Designing an antibody Fv against a bacterial NIPSNAP domain-containing protein

The surface this Fv covers on its target, a bacterial NIPSNAP domain-containing protein, consists of a methionine-rich helical region, neighbouring strands and a few loop residues. It is largely hydrophobic, with scattered charges.

Target: MIIFQRTASIAPGKAGPALAFAHEIAKTFKAMTSLDLTVMMPVGGNPNRVAWRASYKDLAQMDEMTMKMMSDKNYMSQVASAADLFIPGSVNDEIWRTV

Starting Fv: VH: QVQLVQSGAEVKKPGASVKVSCKAFGYEFFIFAVHWVRQAPGQGLEWVGWIRTVSGKTNYAQKFQGRVTMTRDTSISTAYMELSRLRSDDTAVYYCARVRFFGFGLDIWGQGTMVTVSS VL: DIQMTQSPSSVSASVGDRVTIACRASESIGARLNWYQQRPGKAPQLLIYAAAFLQSGVPSRFSGSGSGTDFTLTINSLQPEDFATYYCQQFEDFRFTFGGGTKLEIK

Structure prediction before any mutation:
């Protein structure tokens, strides 16, 4: 199983809009892929973060779903409209394989 | 740490072929795509194509369709670009680069391989 | 394919200046635009992806803006290492096209 996680630091005063955007992305992801994208907030550590998590059966599925999302004009428009919601350079992606 | 290391400079005659290698270090090669970009002396950047390392699927710029073949060997984390029927205007530095994961940009680039085509 | 036009083709500036570089697409690309820096004799480096997202490790003096057809790269308070050539690049349908480049030179 392949696990993808993206985290981003929320800009000052943007918590509400950032969380709304995170949920809109999860809706778009579900509509496009039929897979779940889980939106998460930290329990500890820096409190001004949001994360998205998805699980794929293998790297080939992740690759295909990524290409599908990135080709969608609605998704790309949602992403572009959200640039000011997050601290510049704060997007961090991690990919894990279950063993 | 994370890097792409390309094969050395090549000098070729018109009509020949060249095969450039691009070896990946420090990351999971098969979970990324590799792009090839060239730059003629004193000129800008020109996209040649990409290969999806998991599937081996390719996409080539129209200009290179029929002359370029991109392959990869996941067992040694290496991507290849072969350009055939070389012309003098193929003289350029050829870069490999990986796409940022779930990203939209080329975040790691090789050092470049000079290919000179002269008669 | 989509044509990318950069302006100006070159610009002279001093350390500490603010510089804005423009990039225009021949048709709407949404936010499918990246910015790269290339120092002389070096490979390009990614600065901005998806029009406005700063790549990790890139100084905050760099910023991108725009959507549709008109995009800008802004460099606040130029540093000596910023004198380089800058390229925009679109990725509509994962078919890439680079702009012609903007050379930033020391005044």
């Amino acid at each position: 199983m392949i696990i993808f996680q993206r985290t981003a630091s929320i800009a000052p005063g943007k918590a509400g809009p950032a969380l709304a955007f995170a949920h809109e992305i999860a809706k778009t992801f579900k509509a496009m892929t039929s897979l779940d994208l889980t939106v998460m907030m930290p329990v500890g550590g820096n409190p001004n973060r949001v994360a998205w998590r998805a699980s794929y059966k293998d790297l080939a599925q992740m690759d295909e779903m990524t290409m599908k999302m990135m080709s969608d004009k609605n998704y790309m428009s949602q992403v572009a409209s959200a640039a000011d919601l997050f601290i510049p350079g704060s997007v961090n992606d991690e990919i894990w394989r279950t063993v | 740490q994370v890097q792409l290391v390309q094969s050395g400079a090549e000098v070729k005659k018109p009509g020949a072929s060249v095969k450039v290698s691009c070896k990946a270090f420090g990351y999971e090669f098969f979970i990324f795509a590799v792009h090839w970009v060239r730059q003629a002396p004193g000129q800008g950047l020109e996209w040649v194509g990409w290969i999806r390392t998991v599937s081996g699927k390719t996409n080539y710029a129209q200009k290179f369709q029929g002359r370029v073949t991109m392959t990869r060997d996941t067992s040694i984390s290496t991507a290849y670009m072969e350009l055939s029927r070389l012309r003098s205007d193929d003289t350029a530095v050829y870069y490999c680069a990986r796409v940022r994961f779930f990203g939209f940009g080329l975040d790691i680039w090789g050092q470049g391989t000079m290919v000179t085509v002269s008669s | 394919d989509i044509q990318m036009t950069q302006s100006p083709s070159s610009v002279s500036a001093s350390v500490g200046d603010r510089v804005t570089i423009a990039c225009r697409a021949s048709e709407s690309i949404g936010a499918r635009l990246n910015w790269y820096q290339q120092r002389p004799g070096k490979a390009p480096q990614l600065l901005i992806y998806a029009a406005a997202f700063l790549q990790s490790g890139v100084p905050s003096r760099f910023s991108g803006s725009g959507s549709g057809t008109d995009f800008t790269l802004t460099i606040n308070s130029l540093q000596p290492e910023d004198f380089a050539t800058y390229y925009c690049q679109q990725f509509e349908d994962f078919r890439f096209t680079f702009g012609g480049g903007t050379k930033l030179e020391i005044k």

Structures and outcomes here are all computed rather than measured, with each substitution judged by how a structure prediction rates the interface. Binder residues carry H: or L: for the heavy or light chain, target residues have no prefix, and numbering runs sequentially along each chain. Every mutant is built on and compared with the current lead, initially the starting Fv.

1. H:Trp50Gln/H:Arg100Pro/L:Arg32Ser underperforms in silico. H:Trp50 lies against Met67 and H:Arg100 forms a salt bridge with Asp93, and neither replacement keeps a steady contact. The short L:Ser32 also gives up the arginine's hydrogen bonds to the backbone of Met70, Ser71 and Asp72. Any of these losses could be responsible.

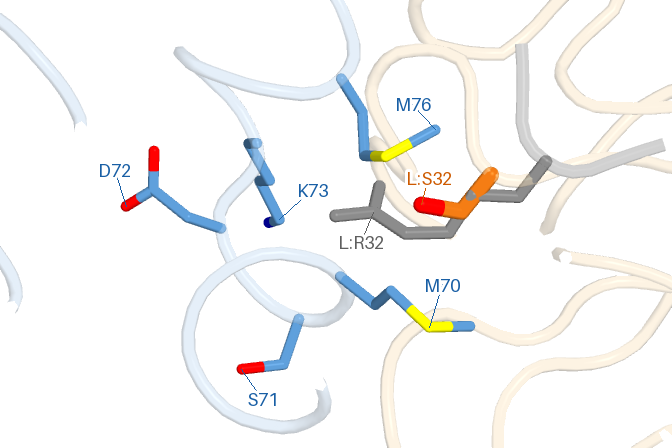
L:Arg32Ser beside Met70, Ser71 and Asp72, with the old side chain gray, the new one orange and target residues blue. Dashes in these pictures mark polar contacts in a single prediction; the text follows the consensus of the predictions, so the two can differ.

2. H:Phe104Ile comes out level in the prediction and is not kept. In CDR-H3, the phenylalanine spans Met70 and Met76, whereas isoleucine reaches only Met70. L:Phe91 gains a contact with Met70, which may compensate.

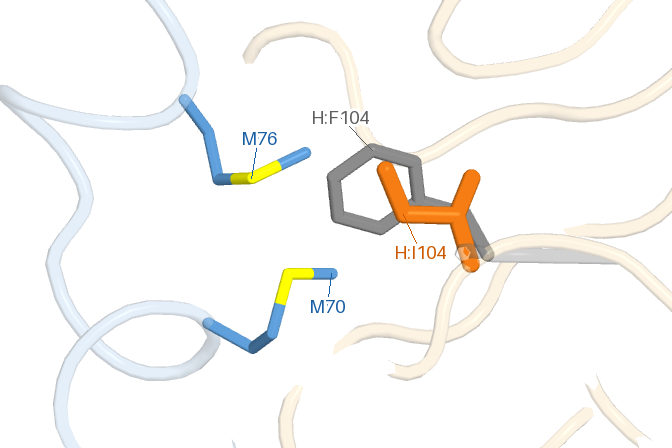
H:Phe104Ile with Met70 and Met76.

3. H:Phe102Gln/H:Phe104Met/L:Phe53Tyr is a far better predicted binder and becomes the current lead. H:Gln102 trades ring contacts with Phe4 and Thr66, and a backbone hydrogen bond to Arg6, for side-chain bonds to Arg6 and Tyr75 and contact with Met70. H:Met104 retains Met76. In CDR-L2, L:Tyr53 still rests on Val79 and Ala83, and its hydroxyl now bonds to their backbone. The added polar contacts plausibly help, but no substitution can be credited alone.

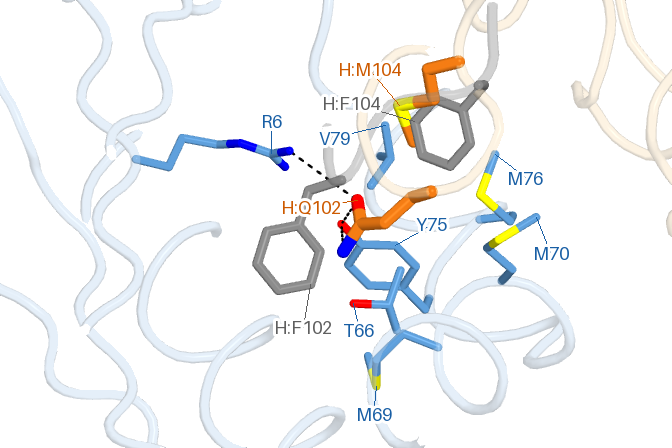
H:Phe102Gln/H:Phe104Met among Arg6, Met70, Tyr75 and Met76.

4. H:Trp50Glu/L:Arg32Ile/L:Ala50Met/L:Tyr53Lys comes out far behind in the prediction. The modelled complex is too uncertain to show new contacts. Charged residues replace the rings covering Met67, Val79 and Ala83, isoleucine cannot make L:Arg32's hydrogen bonds, and methionine adds bulk near Met76, so there are several suspects.

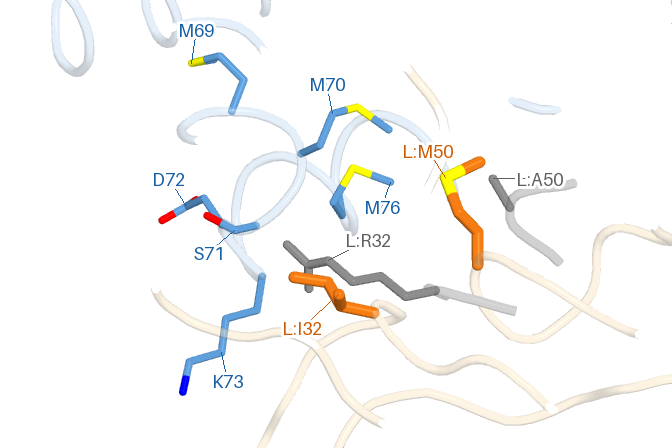
L:Arg32Ile/L:Ala50Met near Met70, Asp72 and Met76.

5. H:Gly103Asp/L:Phe91Tyr/L:Glu92Asp/L:Phe94Tyr underperforms badly in silico, and the Fv cannot be placed reliably. In the current lead, the two CDR-L3 phenylalanines cover Met67, Met70, Ser71 and Met76, while H:Gly103 grazes Met70 and L:Glu92 grazes Lys73. Putting hydroxyls and a carboxylate beside the methionines may carry a desolvation cost.

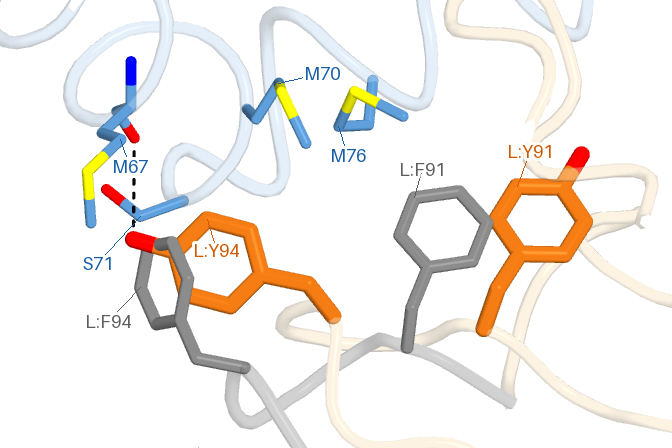
L:Phe91Tyr/L:Phe94Tyr facing Met67, Met70, Ser71 and Met76.

6. L:Tyr49Leu makes a far poorer predicted binder. This framework tyrosine only brushes Val91, so the loss of its direct contact hardly explains the drop. H:Ile31 also loses Ile95 and H:Val54 loses Leu59, suggesting that the tyrosine helps set how the whole Fv sits.

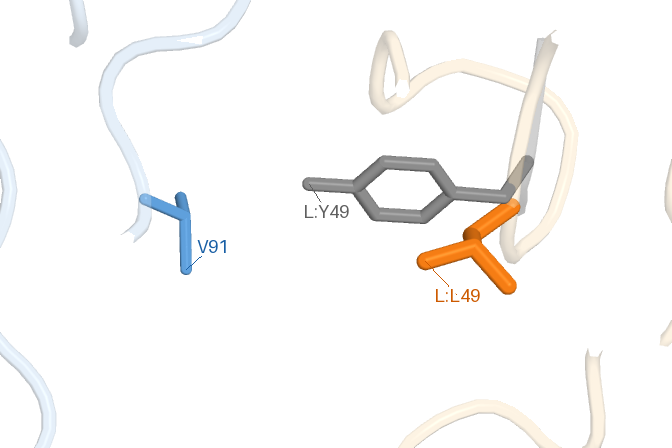
L:Tyr49Leu next to Val91.

7. With H:Arg52Tyr, the design falls far behind in the prediction. The CDR-H2 arginine forms a salt bridge with Asp63 and lies along Met67. The mutant has no dependable binding geometry, but a neutral ring cannot supply that charge pairing, which is a likely cause.

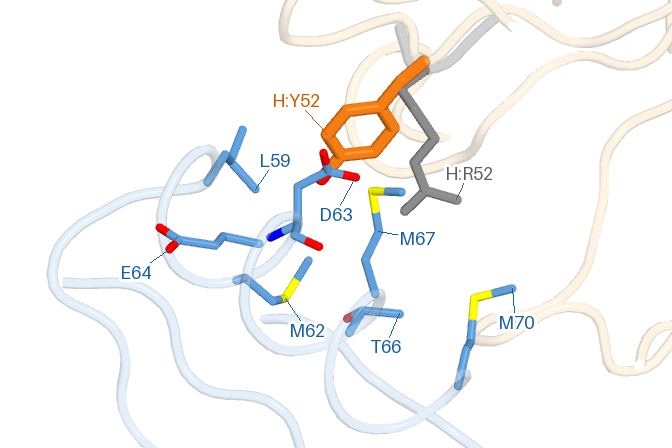
H:Arg52Tyr, laid onto the earlier design's pose, near Asp63 and Met67.

8. L:Tyr53Arg underperforms by a wide margin in silico. Arginine keeps contact with Val79 but loses Ala83 and both hydrogen bonds to the target backbone. A flexible, charged side chain seems ill suited to this nonpolar patch.

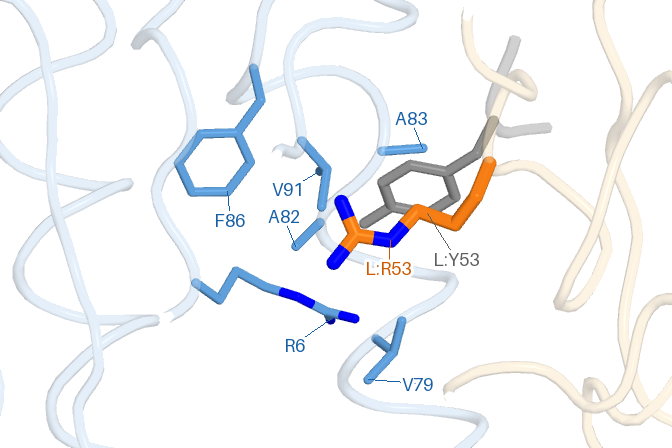
L:Tyr53Arg with Val79, Ala83 and Phe86.

9. H:Arg52His/H:Gly103Ile/L:Tyr49Leu/L:Leu54Thr is a much poorer predicted binder, with no trustworthy placement on the target. It repeats the damaging framework substitution of mutant 6 and again removes the arginine that pairs with Asp63. That leaves little to conclude about added bulk near Met70, or about replacing L:Leu54, which contacts Pro88 and Gly89.

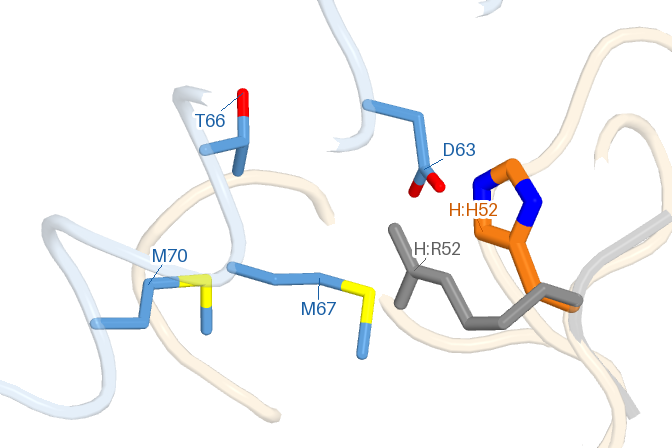
H:Arg52His beside Asp63, Thr66 and Met67.

10. L:Tyr53Trp outperforms the current lead in silico and replaces it. The indole keeps the hydrogen bond to Val79's backbone, drops the one to Ala83, and extends the packing to Ala82, Phe86 and Val91. Fuller coverage of this hydrophobic patch probably helps, as may a new bond from H:Gln102 to Asp93.

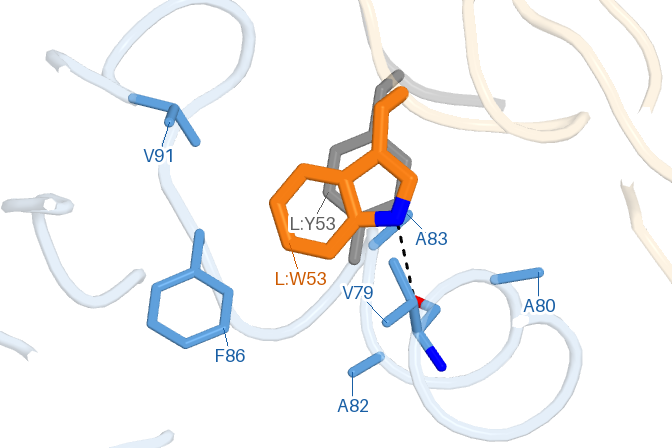
L:Tyr53Trp among Val79, Ala82, Ala83, Phe86 and Val91.

11. L:Arg32Tyr/L:Ala51Val comes out ahead in the prediction, and both substitutions carry forward. In CDR-L1, tyrosine preserves the hydrogen bonds to the backbone of Met70 and Ser71, lays its ring against Met70, and removes a positive charge near Lys73. L:Val51 reaches Ala80, where alanine makes no lasting contact. Either or both could account for the gain.

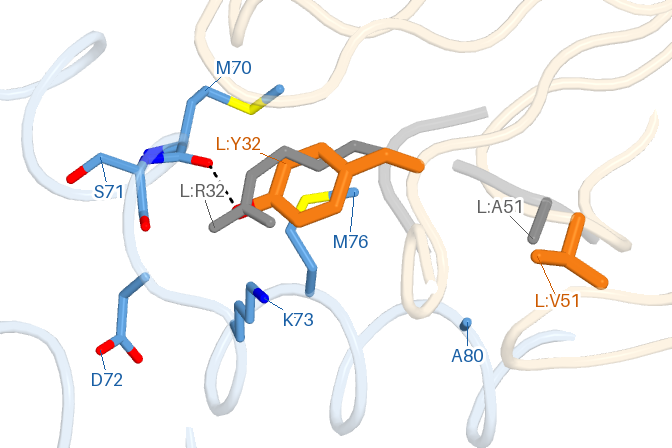
L:Arg32Tyr/L:Ala51Val with Met70, Ser71, Lys73 and Ala80.

12. H:Phe101Asn/L:Phe94Leu performs about the same in silico, so the current lead stays. H:Asn101 exchanges packing against Phe4, Met62, Asp93 and Ile95 for a hydrogen bond to Asp93. L:Leu94 holds Met67 but lets go of Met70 and Ser71. The new bond, and a contact from H:Phe32 to Thr66, may offset the lost surface.

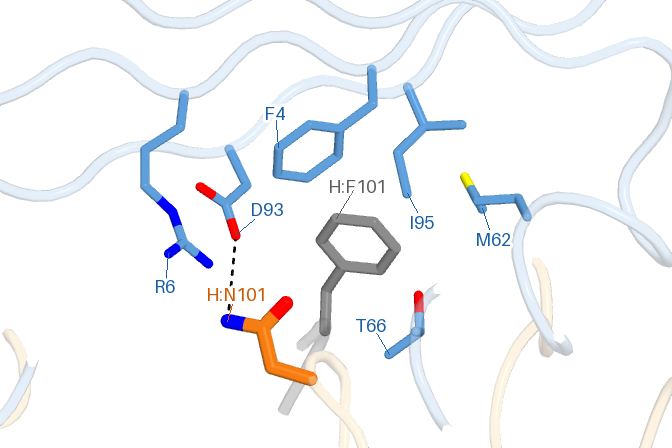
H:Phe101Asn near Phe4, Met62, Asp93 and Ile95.

13. H:Phe30Arg/H:Ile31Val/H:Phe101Asn/L:Gly30Ser gives a better predicted binder and takes over as the current lead. In CDR-H1, H:Arg30 gains contact with Leu59, despite the like charge of nearby Arg97, and H:Val31 keeps Met62 and Ile95. H:Asn101 again bonds to Asp93, this time retaining Ile95, while L:Ser30 just reaches Lys73. Their separate contributions are unresolved.

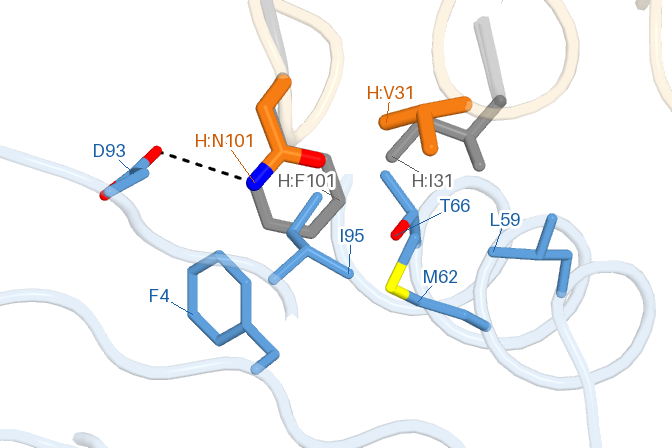
H:Ile31Val/H:Phe101Asn with Met62, Asp93 and Ile95.

14. H:Arg30Glu/L:Ala31Val finishes roughly even in the prediction and is not adopted. Glutamate removes the like-charge pairing with Arg97 but loses most contact with Leu59. L:Val31 adds Ala80 to its Met76 contact just as L:Val51 loses Ala80, so the trades appear to cancel.

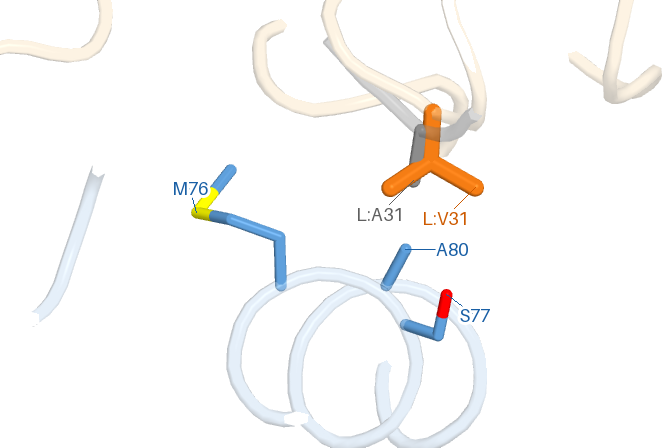
L:Ala31Val beside Met76, Ser77 and Ala80.

15. L:Trp53Tyr is a comparable predicted binder, and tryptophan stays. Tyrosine keeps the bond to Val79's backbone and gains Ala80, but loses Ala82 and Phe86. Tryptophan's advantage in mutant 10 therefore seems to depend on the surrounding sequence, for reasons the contacts leave unclear.

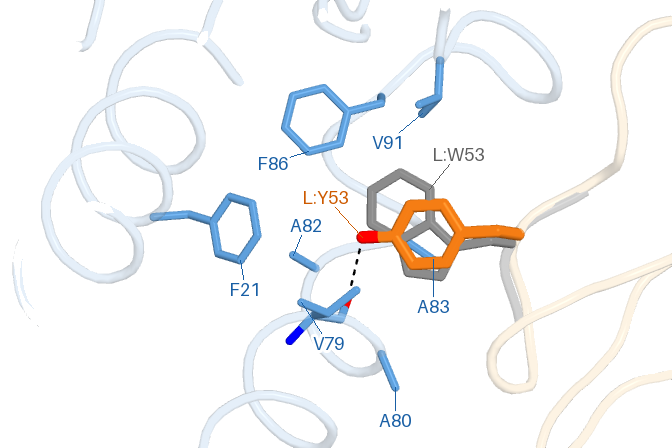
L:Trp53Tyr among Val79, Ala80, Ala83, Phe86 and Val91.

16. H:Arg52Trp/H:Val54Tyr/L:Glu92Gln/L:Phe94Leu comes out behind in the prediction. The salt bridge to Asp63 becomes a neutral hydrogen bond, and the one from L:Glu92 to Lys73 disappears. H:Tyr54 keeps Leu59 and Ala60 but not Asp63, L:Leu94 reaches only Met67, and H:Trp50 loses Met67. The missing charge pairs are plausible causes, though neither is isolated.

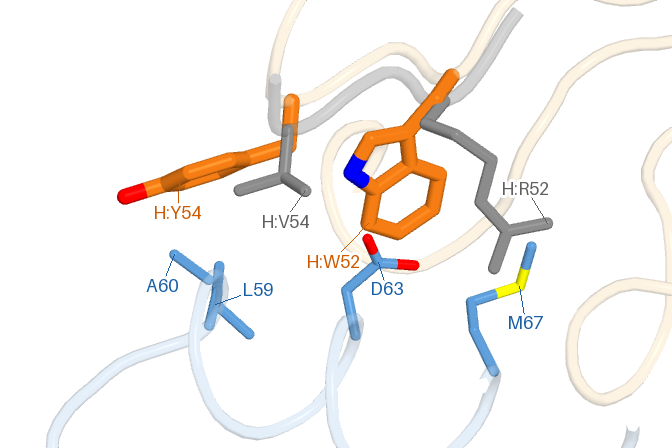
H:Arg52Trp/H:Val54Tyr facing Leu59, Ala60, Asp63 and Met67.

17. L:Tyr32Lys roughly matches the current lead in silico and is not kept. Lysine bonds to the backbone of Ser71 instead of Met70 and still lies against Met76. A long hydrogen-bond donor may be enough here, although the contacts do not explain why losses at H:Asn101, H:Met104 and L:Phe91 cost so little.

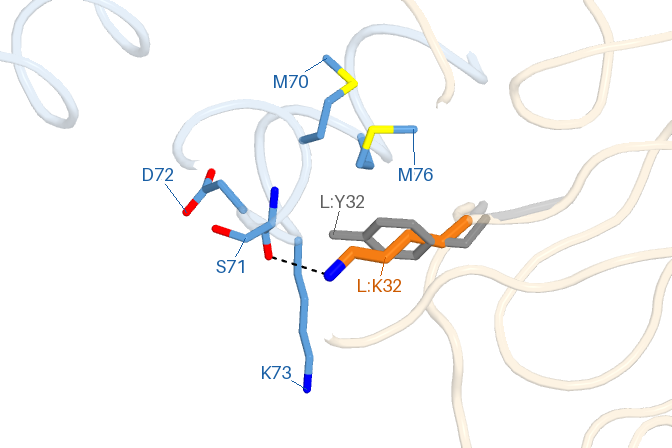
L:Tyr32Lys with Met70, Ser71, Lys73 and Met76.

The best design overall is mutant 13, a far better predicted binder than the starting Fv, with a confidently modelled interface. It carries H:Phe30Arg/H:Ile31Val/H:Phe101Asn/H:Phe102Gln/H:Phe104Met and L:Gly30Ser/L:Arg32Tyr/L:Ala51Val/L:Phe53Trp.

Final Fv: VH: QVQLVQSGAEVKKPGASVKVSCKAFGYEFRVFAVHWVRQAPGQGLEWVGWIRTVSGKTNYAQKFQGRVTMTRDTSISTAYMELSRLRSDDTAVYYCARVRNQGMGLDIWGQGTMVTVSS VL: DIQMTQSPSSVSASVGDRVTIACRASESISAYLNWYQQRPGKAPQLLIYAVAWLQSGVPSRFSGSGSGTDFTLTINSLQPEDFATYYCQQFEDFRFTFGGGTKLEIK

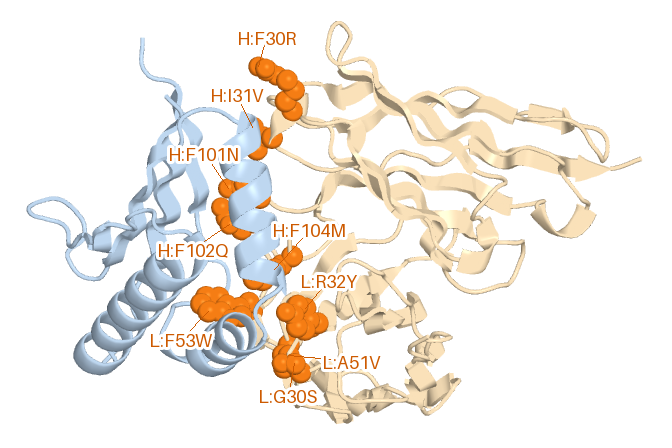
The whole final complex, with the target pale blue, the binder pale orange and side chains that differ from the start as orange spheres.

Against this target, the predictions favor hydrophobic coverage combined with well-placed polar contacts. L:53 wants an aromatic hydrogen-bond donor, tryptophan or tyrosine, over Val79 and Ala83. H:52 wants arginine opposite Asp63. L:32 suits a side chain long enough to bond to the backbone around Met70 and Ser71, with tyrosine and lysine faring alike. H:Trp50, H:Met104, L:Phe91 and L:Phe94 cover the methionines, and L:Glu92 pairs with Lys73. Near the strands, amides at H:101 and H:102 feature in improved designs, though neither is tested alone.

The clearest things to avoid, on computed evidence, are arginine at L:53, tyrosine at H:52 and leucine in place of the framework L:Tyr49. Combined mutants also argue, less directly, against acidic side chains facing the methionines and against side chains at L:32 that cannot hydrogen-bond to the target backbone.